# Fitting a helical minibinder to a sheet and its loops

How can a helical protein cover exposed aromatic and methionine side chains while satisfying the polar groups around them? That is the problem posed by a site of strands and loops on the farnesoic acid O-methyl transferase domain-containing protein of Capitella teleta.

Target sequence: MKIFLVLTLALFADFAMGDIDMCFMEKQTETLVFHNFTNHYPGSNHFYFGIKACEHNDLVIATTFETNMFMLYFKKGKIGAWKNNIRRWSTDQVMLNCNEMKYFWIEWSEGELSFGKGLELGNGTLYTFNDADVRPELNGGLKYFEFDGGAEFENQCISRYRWRMKNRI

Starting minibinder, 75 residues: KRTFKELKRAFHDFQHKVLDRDPALENIANPDLVAEAEQLRAELREFDPEKLSPNDAFVHGFIKQFLDIYLDRFQ

Structure prediction before any mutation:
Amino acid sequence: MKIFLVLTLALFADFAMGDIDMCFMEKQTETLVFHNFTNHYPGSNHFYFGIKACEHNDLVIATTFETNMFMLYFKKGKIGAWKNNIRRWSTDQVMLNCNEMKYFWIEWSEGELSFGKGLELGNGTLYTFNDADVRPELNGGLKYFEFDGGAEFENQCISRYRWRMKNRI
Amino acid sequence: KRTFKELKRAFHDFQHKVLDRDPALENIANPDLVAEAEQLRAELREFDPEKLSPNDAFVHGFIKQFLDIYLDRFQ
């Protein structure tokens, strides 16, 4: 009983703090192409993504809530955050690397949309929109596009547990 | 008359100007940018998104939304 309880708590801790698996996305070769990130967890209110890009790459990560567009604009590896063509935040820190995949998260709830660095929600927060137009039930998915190509992207893979449940034998 | 590929490039150049604008001027209409946005929107309306590839139809919708939002601020 004591050993089983300790093992059970350890499994829950590992499960709660486990690494996020990231998968490469098919490269796009055309200019100004929308591509949906693959979401293996429909109904979730967050998304992990990876970007490997050089300073000459301009790209956008965008999401919508009905007619309202929230946009992360990457230029020269620096991030700006925009709502409906209005800049809300930017940084002079270079966040992308030409030779190394860099990871980010985006998370939304009623009236709030946040994003940050890394693969741990709420850690490394860069900016938070406080905006009544953020309504999770109206979310149109997460999209990217490149202006001049050459960036590489990753999204969260389907987990082994979810794969096993989907493909029960 | 521009092809849809040429219109995408022209929109990219326009979007770049809007996004790179000095934040201090964000709420001040630029007549040249407004005229450029109006021209781009007029050209976009000449393309039927149902006759475009699936990716170009998504791009058509994105361009339309961006331009409509921009022009609604300054008209």

Every structure and verdict here comes from a computational prediction, with nothing measured at the bench. Each round changes the parent, meaning the best design so far. Residues belong to the binder unless marked as the target's.

## p.Phe62Tyr + p.Phe66Leu + p.Ile69Ala

What follows from altering three hydrophobic residues on helix 3? The combination is predicted to be severely damaging. In the parent, Phe62 lies against target Phe34, Met69 and Phe145, while Phe66 and Ile69 meet target Asn85 and Asn84. The variant cannot be placed reliably. A buried hydroxyl or lost nonpolar bulk could be responsible.

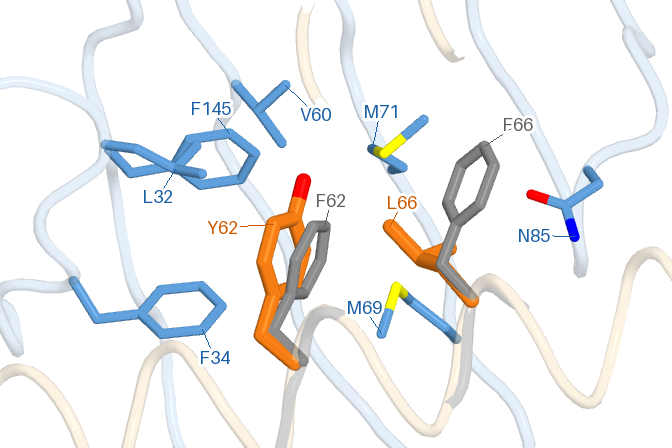
p.Phe62Tyr + p.Phe66Leu, overlaid on the parent's pose near target Phe34, Met69 and Asn85, with old side chains gray, new ones orange and target residues blue. Dashes in these pictures mark polar contacts in a single prediction; a bond that most other predictions lack is treated as absent in the text.

## p.Lys8Leu + p.Pro23Gln + p.Glu26Ile

How does the binder fare with two charges and a loop proline replaced? It ranks far lower, and its position becomes uncertain. The parent's Lys8 rests on target Leu32, and Glu26 hydrogen-bonds to the backbone of target Arg87. Isoleucine's side chain cannot make that bond, and losing proline may loosen the loop, but these effects are inseparable here.

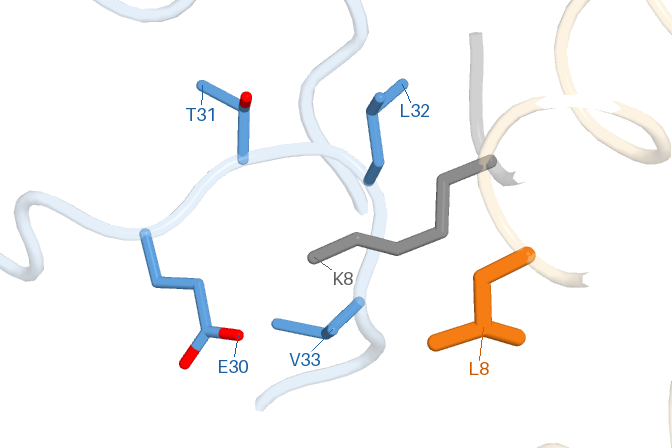
p.Lys8Leu beside target Thr31, Leu32 and Val33.

## p.Ile69Phe

Does an aromatic ring suit position 69? This variant ranks lower. Phe69 keeps isoleucine's contact with target Asn84 and adds target Ile86. Elsewhere, some contacts form, but Leu19, Glu26 and Gln65 lose packing. The ring may unsettle the wider fit.

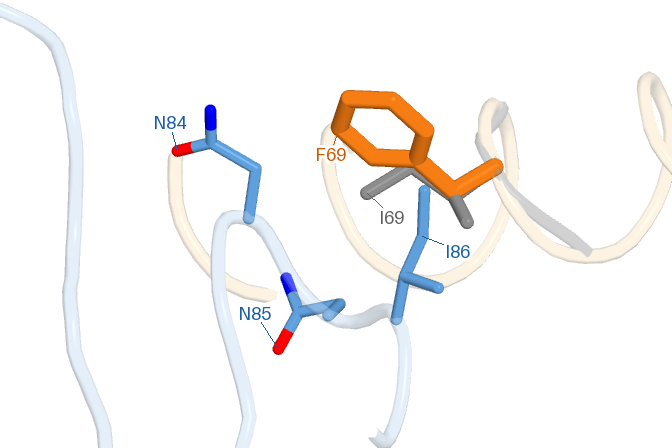
p.Ile69Phe near target Asn84 and Ile86, with the parent overlaid on the new pose.

## p.Val18Ile + p.Leu19Ile + p.Asp20Leu

What if the end of helix 1 becomes more hydrophobic? The predicted effect is damaging. Residue 18 still only grazes target Trp82. Ile19 retains target Tyr73 and Trp82 but loses target Met71 and a backbone hydrogen bond to target Arg87. Leu20 forfeits the salt bridge to target Lys75. Both shape and charge plausibly matter.

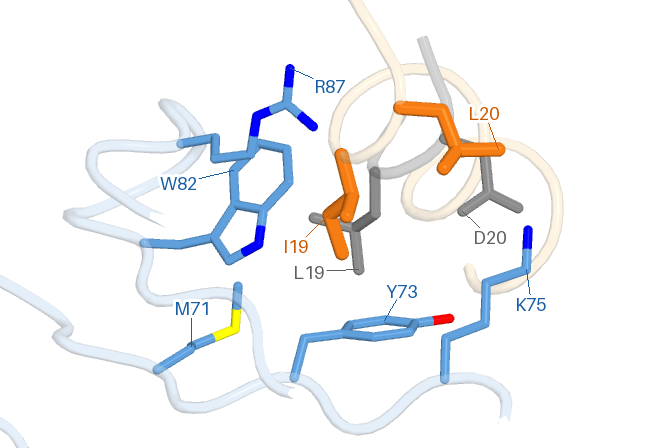
p.Leu19Ile + p.Asp20Leu among target Met71, Tyr73, Lys75 and Trp82.

## p.Leu19Ala

And if Leu19 alone is cut back to a methyl group? The design ranks below its parent. Alanine preserves the backbone bond to target Arg87 but gives up leucine's packing against target Met71, Tyr73 and Trp82, suggesting that this hydrophobic patch needs filling.

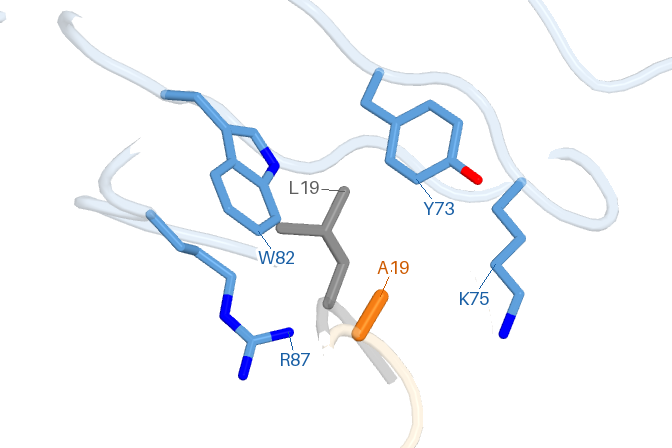
p.Leu19Ala near target Tyr73, Trp82 and Arg87, with the parent overlaid on the new pose.

## p.Gln15Tyr

How does tyrosine compare with glutamine at position 15? It is predicted to be damaging. Both contact target Phe147, and tyrosine adds hydrogen bonds to target Asp58 and Tyr73. However, the binder shifts, and Leu19 loses its contacts with target Met71 and Arg87. The new bonds may not repay that displacement.

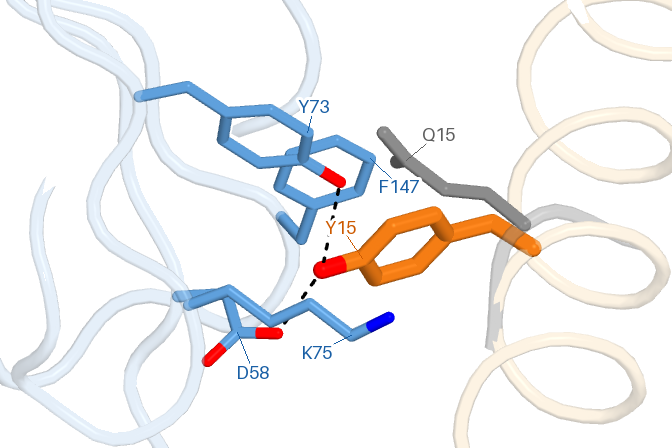
p.Gln15Tyr near target Asp58, Tyr73 and Phe147, with the parent overlaid on the new pose.

## p.Val18Ala + p.Val59Asp + p.Tyr70Ala

What do two alanines and a new carboxylate do? They send the design far down the ranking, without a dependable binding arrangement. Val18 and Tyr70 only skim the target in the parent, whereas Val59 sits on target Phe34. Placing a charge against that ring is a likely cost, though it is not tested alone.

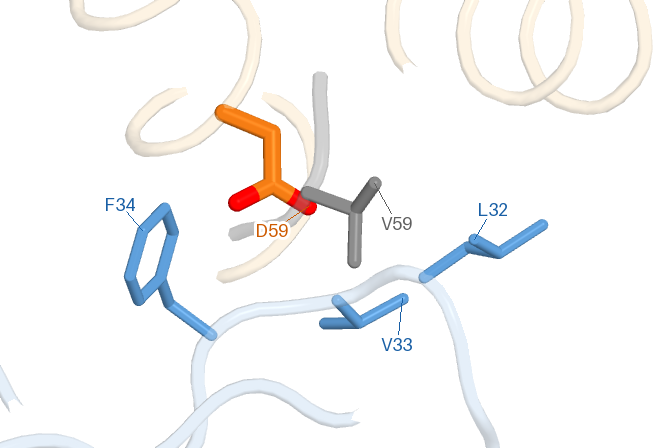
p.Val59Asp beside target Leu32, Val33 and Phe34.

## p.Glu26Asp + p.Asn55Glu + p.Asp72Arg

What happens when a loop acid shortens and helix 3 alters its charges? This set is predicted to be strongly advantageous, and the variant becomes the parent. Asp72 had no lasting partner, but the longer Arg72 donates a hydrogen bond to the backbone of target Thr67. Asp26 surrenders glutamate's packing against target Ile86 and its bond to target Arg87, while residue 55 remains peripheral. Elsewhere, Asp20 gains a hydrogen bond to target Tyr73. This round alone cannot apportion the credit.

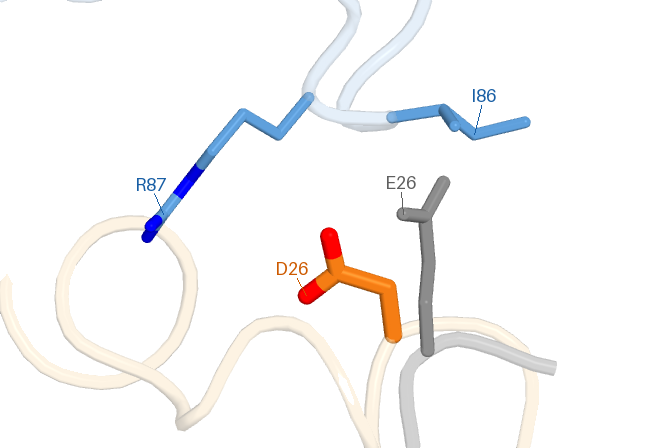
p.Glu26Asp next to target Ile86 and Arg87.

## p.Glu55Ala + p.Ile69Phe + p.Arg73Pro

How does helix 3 take alanine, phenylalanine and proline together? The result ranks far lower. Residue 55 stays marginal, Phe69 lacks isoleucine's contact with target Met69, and Pro73 abandons target Asn85 and Ile86. Proline has no backbone NH and may distort the helix, which would fit the loss of neighboring Arg72's hydrogen bond.

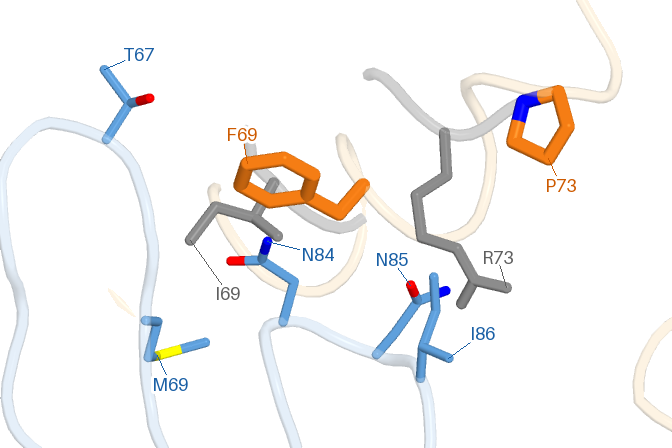
p.Ile69Phe + p.Arg73Pro near target Met69, Asn84, Asn85 and Ile86.

## p.Arg72Met

Can methionine stand in for Arg72? The swap is predicted to be highly damaging. Methionine is long and flexible, but its side chain cannot donate the bond to target Thr67 and finds no stable alternative contact. This single change supports Arg72 as an important part of the earlier gain.

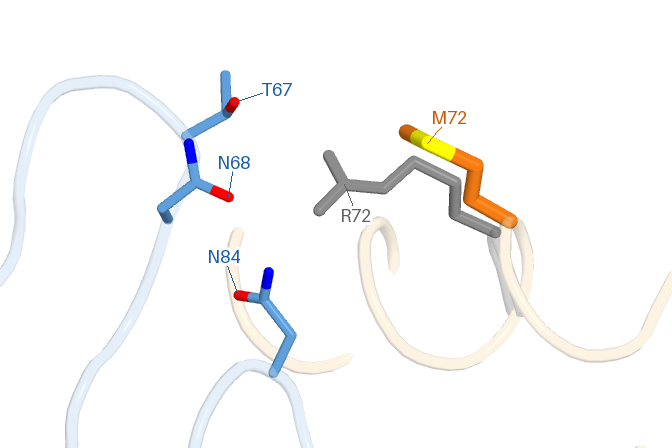
p.Arg72Met beside target Thr67, Asn68 and Asn84.

## p.Phe58Ile

Does position 58 need its ring? Isoleucine is predicted to be tolerated, ranking about level with the parent, which is kept. Phe58 leans on target Asn36 and Lys143, whereas Ile58 merely brushes the former. Packing against these polar neighbors apparently contributes little.

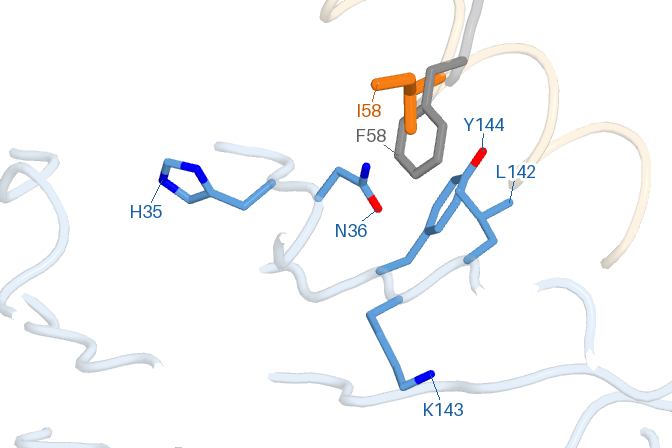
p.Phe58Ile near target Asn36 and Lys143.

## p.Phe58Leu + p.Phe66Leu + p.Tyr70Trp

What comes of redistributing aromatic bulk along helix 3? The variant ranks much lower. Leu58 disengages, Trp70 remains marginal, and Leu66 trades target Met71 for target Asn84. The binder shifts, separating Val59 from target Phe34 and Phe62 from target Phe145. Since position 58 could spare its ring, suspicion falls on Leu66, without proof.

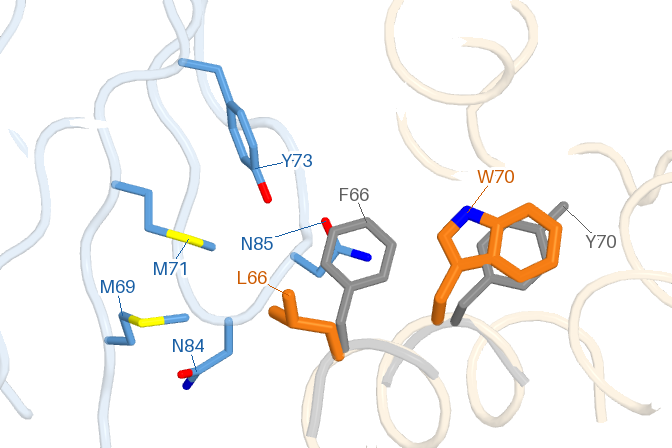
p.Phe66Leu + p.Tyr70Trp near target Met71, Asn84 and Asn85, with the parent overlaid on the new pose.

## p.Lys8Glu

What does reversing the charge at position 8 do? The change is predicted to be tolerated, with a similar rank, and the parent stays. Lys8 now only grazes target Leu32. Glu8 reaches target Phe34, while His12 loses target Phe147. The sign of this charge seems unimportant.

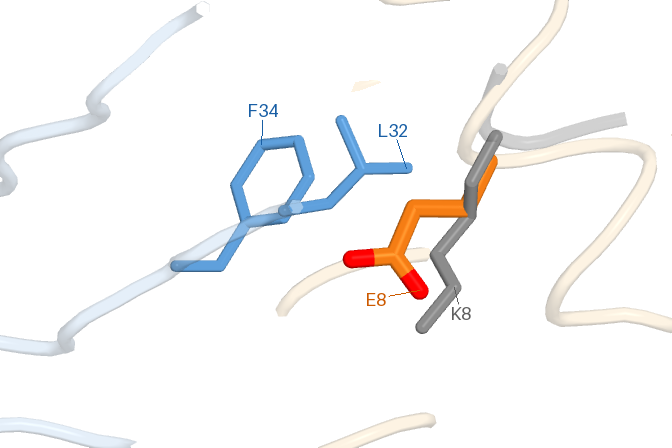
p.Lys8Glu beside target Leu32 and Phe34.

## p.Asp26Gln

How does a longer, neutral side chain perform at position 26? It ranks higher and is carried forward. Aspartate hardly reaches target Arg87, but glutamine lies against target Ile86 and Arg87 and hydrogen-bonds to the latter's backbone. Its extra methylene probably restores the reach of the original glutamate. The gain comes despite lost backbone bonds from Leu19 and Arg21 to target Arg87.

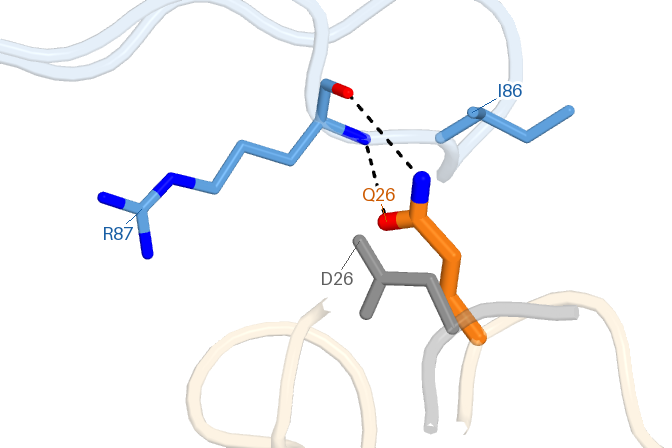
p.Asp26Gln next to target Ile86 and Arg87.

## p.Asp20Ile + p.Glu55Ala + p.Arg72Ala

What if three charged residues become nonpolar? Together they are predicted to be very damaging. Ile20 still touches target Lys75 but loses the salt bridge, along with the hydrogen bond to target Tyr73. Ala72 loses the bond to target Thr67, and Ala55 gives up only a glancing contact. Judging from p.Arg72Met, removing arginine could explain much of the fall, leaving Asp20's share uncertain.

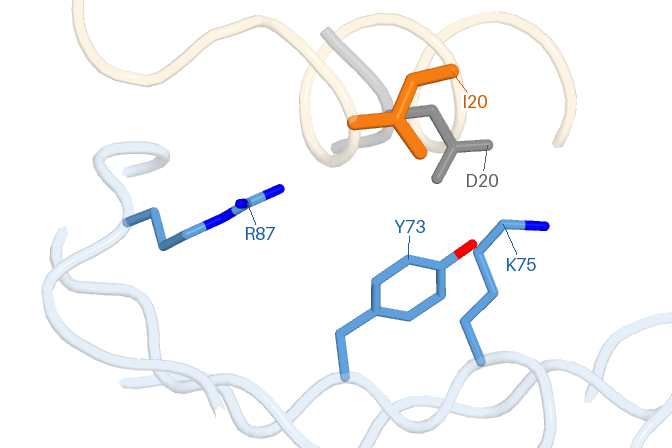
p.Asp20Ile near target Tyr73, Lys75 and Arg87.

## What this target wants

The best design carries p.Glu26Gln + p.Asn55Glu + p.Asp72Arg relative to the start and ranks far above it, with a confidently predicted interface.

Final sequence: KRTFKELKRAFHDFQHKVLDRDPALQNIANPDLVAEAEQLRAELREFDPEKLSPEDAFVHGFIKQFLDIYLRRFQ

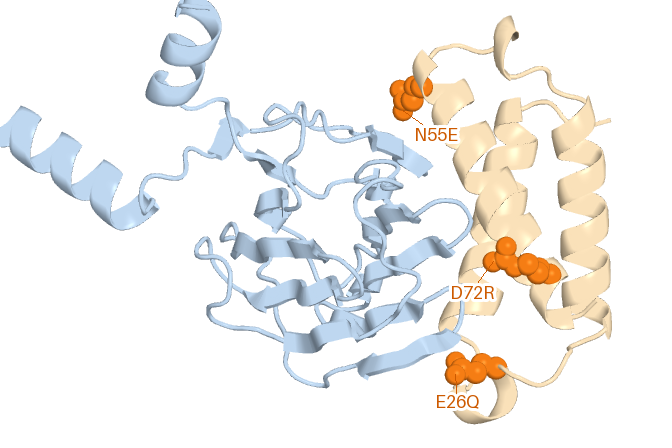
The final complex, with the target pale blue, the binder pale orange and side chains differing from the start as orange spheres.

The predictions favor a closely fitted hydrophobic center. Leu19 covers target Met71, Tyr73 and Trp82. On helix 3, Val59 meets target Phe34, while Phe62, Phe66 and Ile69 together cover target Met69, Met71 and Phe145.

Around this center, they favor polar side chains long enough to reach the backbone of the target's loops: arginine at 72 for target Thr67, and glutamine at 26 for target Arg87. Single changes support these two choices, along with Leu19, Ile69 and Gln15. Support for Val59, Phe62, Phe66, Arg73 and the salt bridge between Asp20 and target Lys75 comes only from combined changes. Positions 8 and 58 allow some latitude.

The predictions disfavor shrinking Leu19, putting bulky rings at 15 or 69, and removing the hydrogen-bond donor at 72. Less certainly, they also argue against a charge at 59, a nonpolar residue at 20 and proline at 73.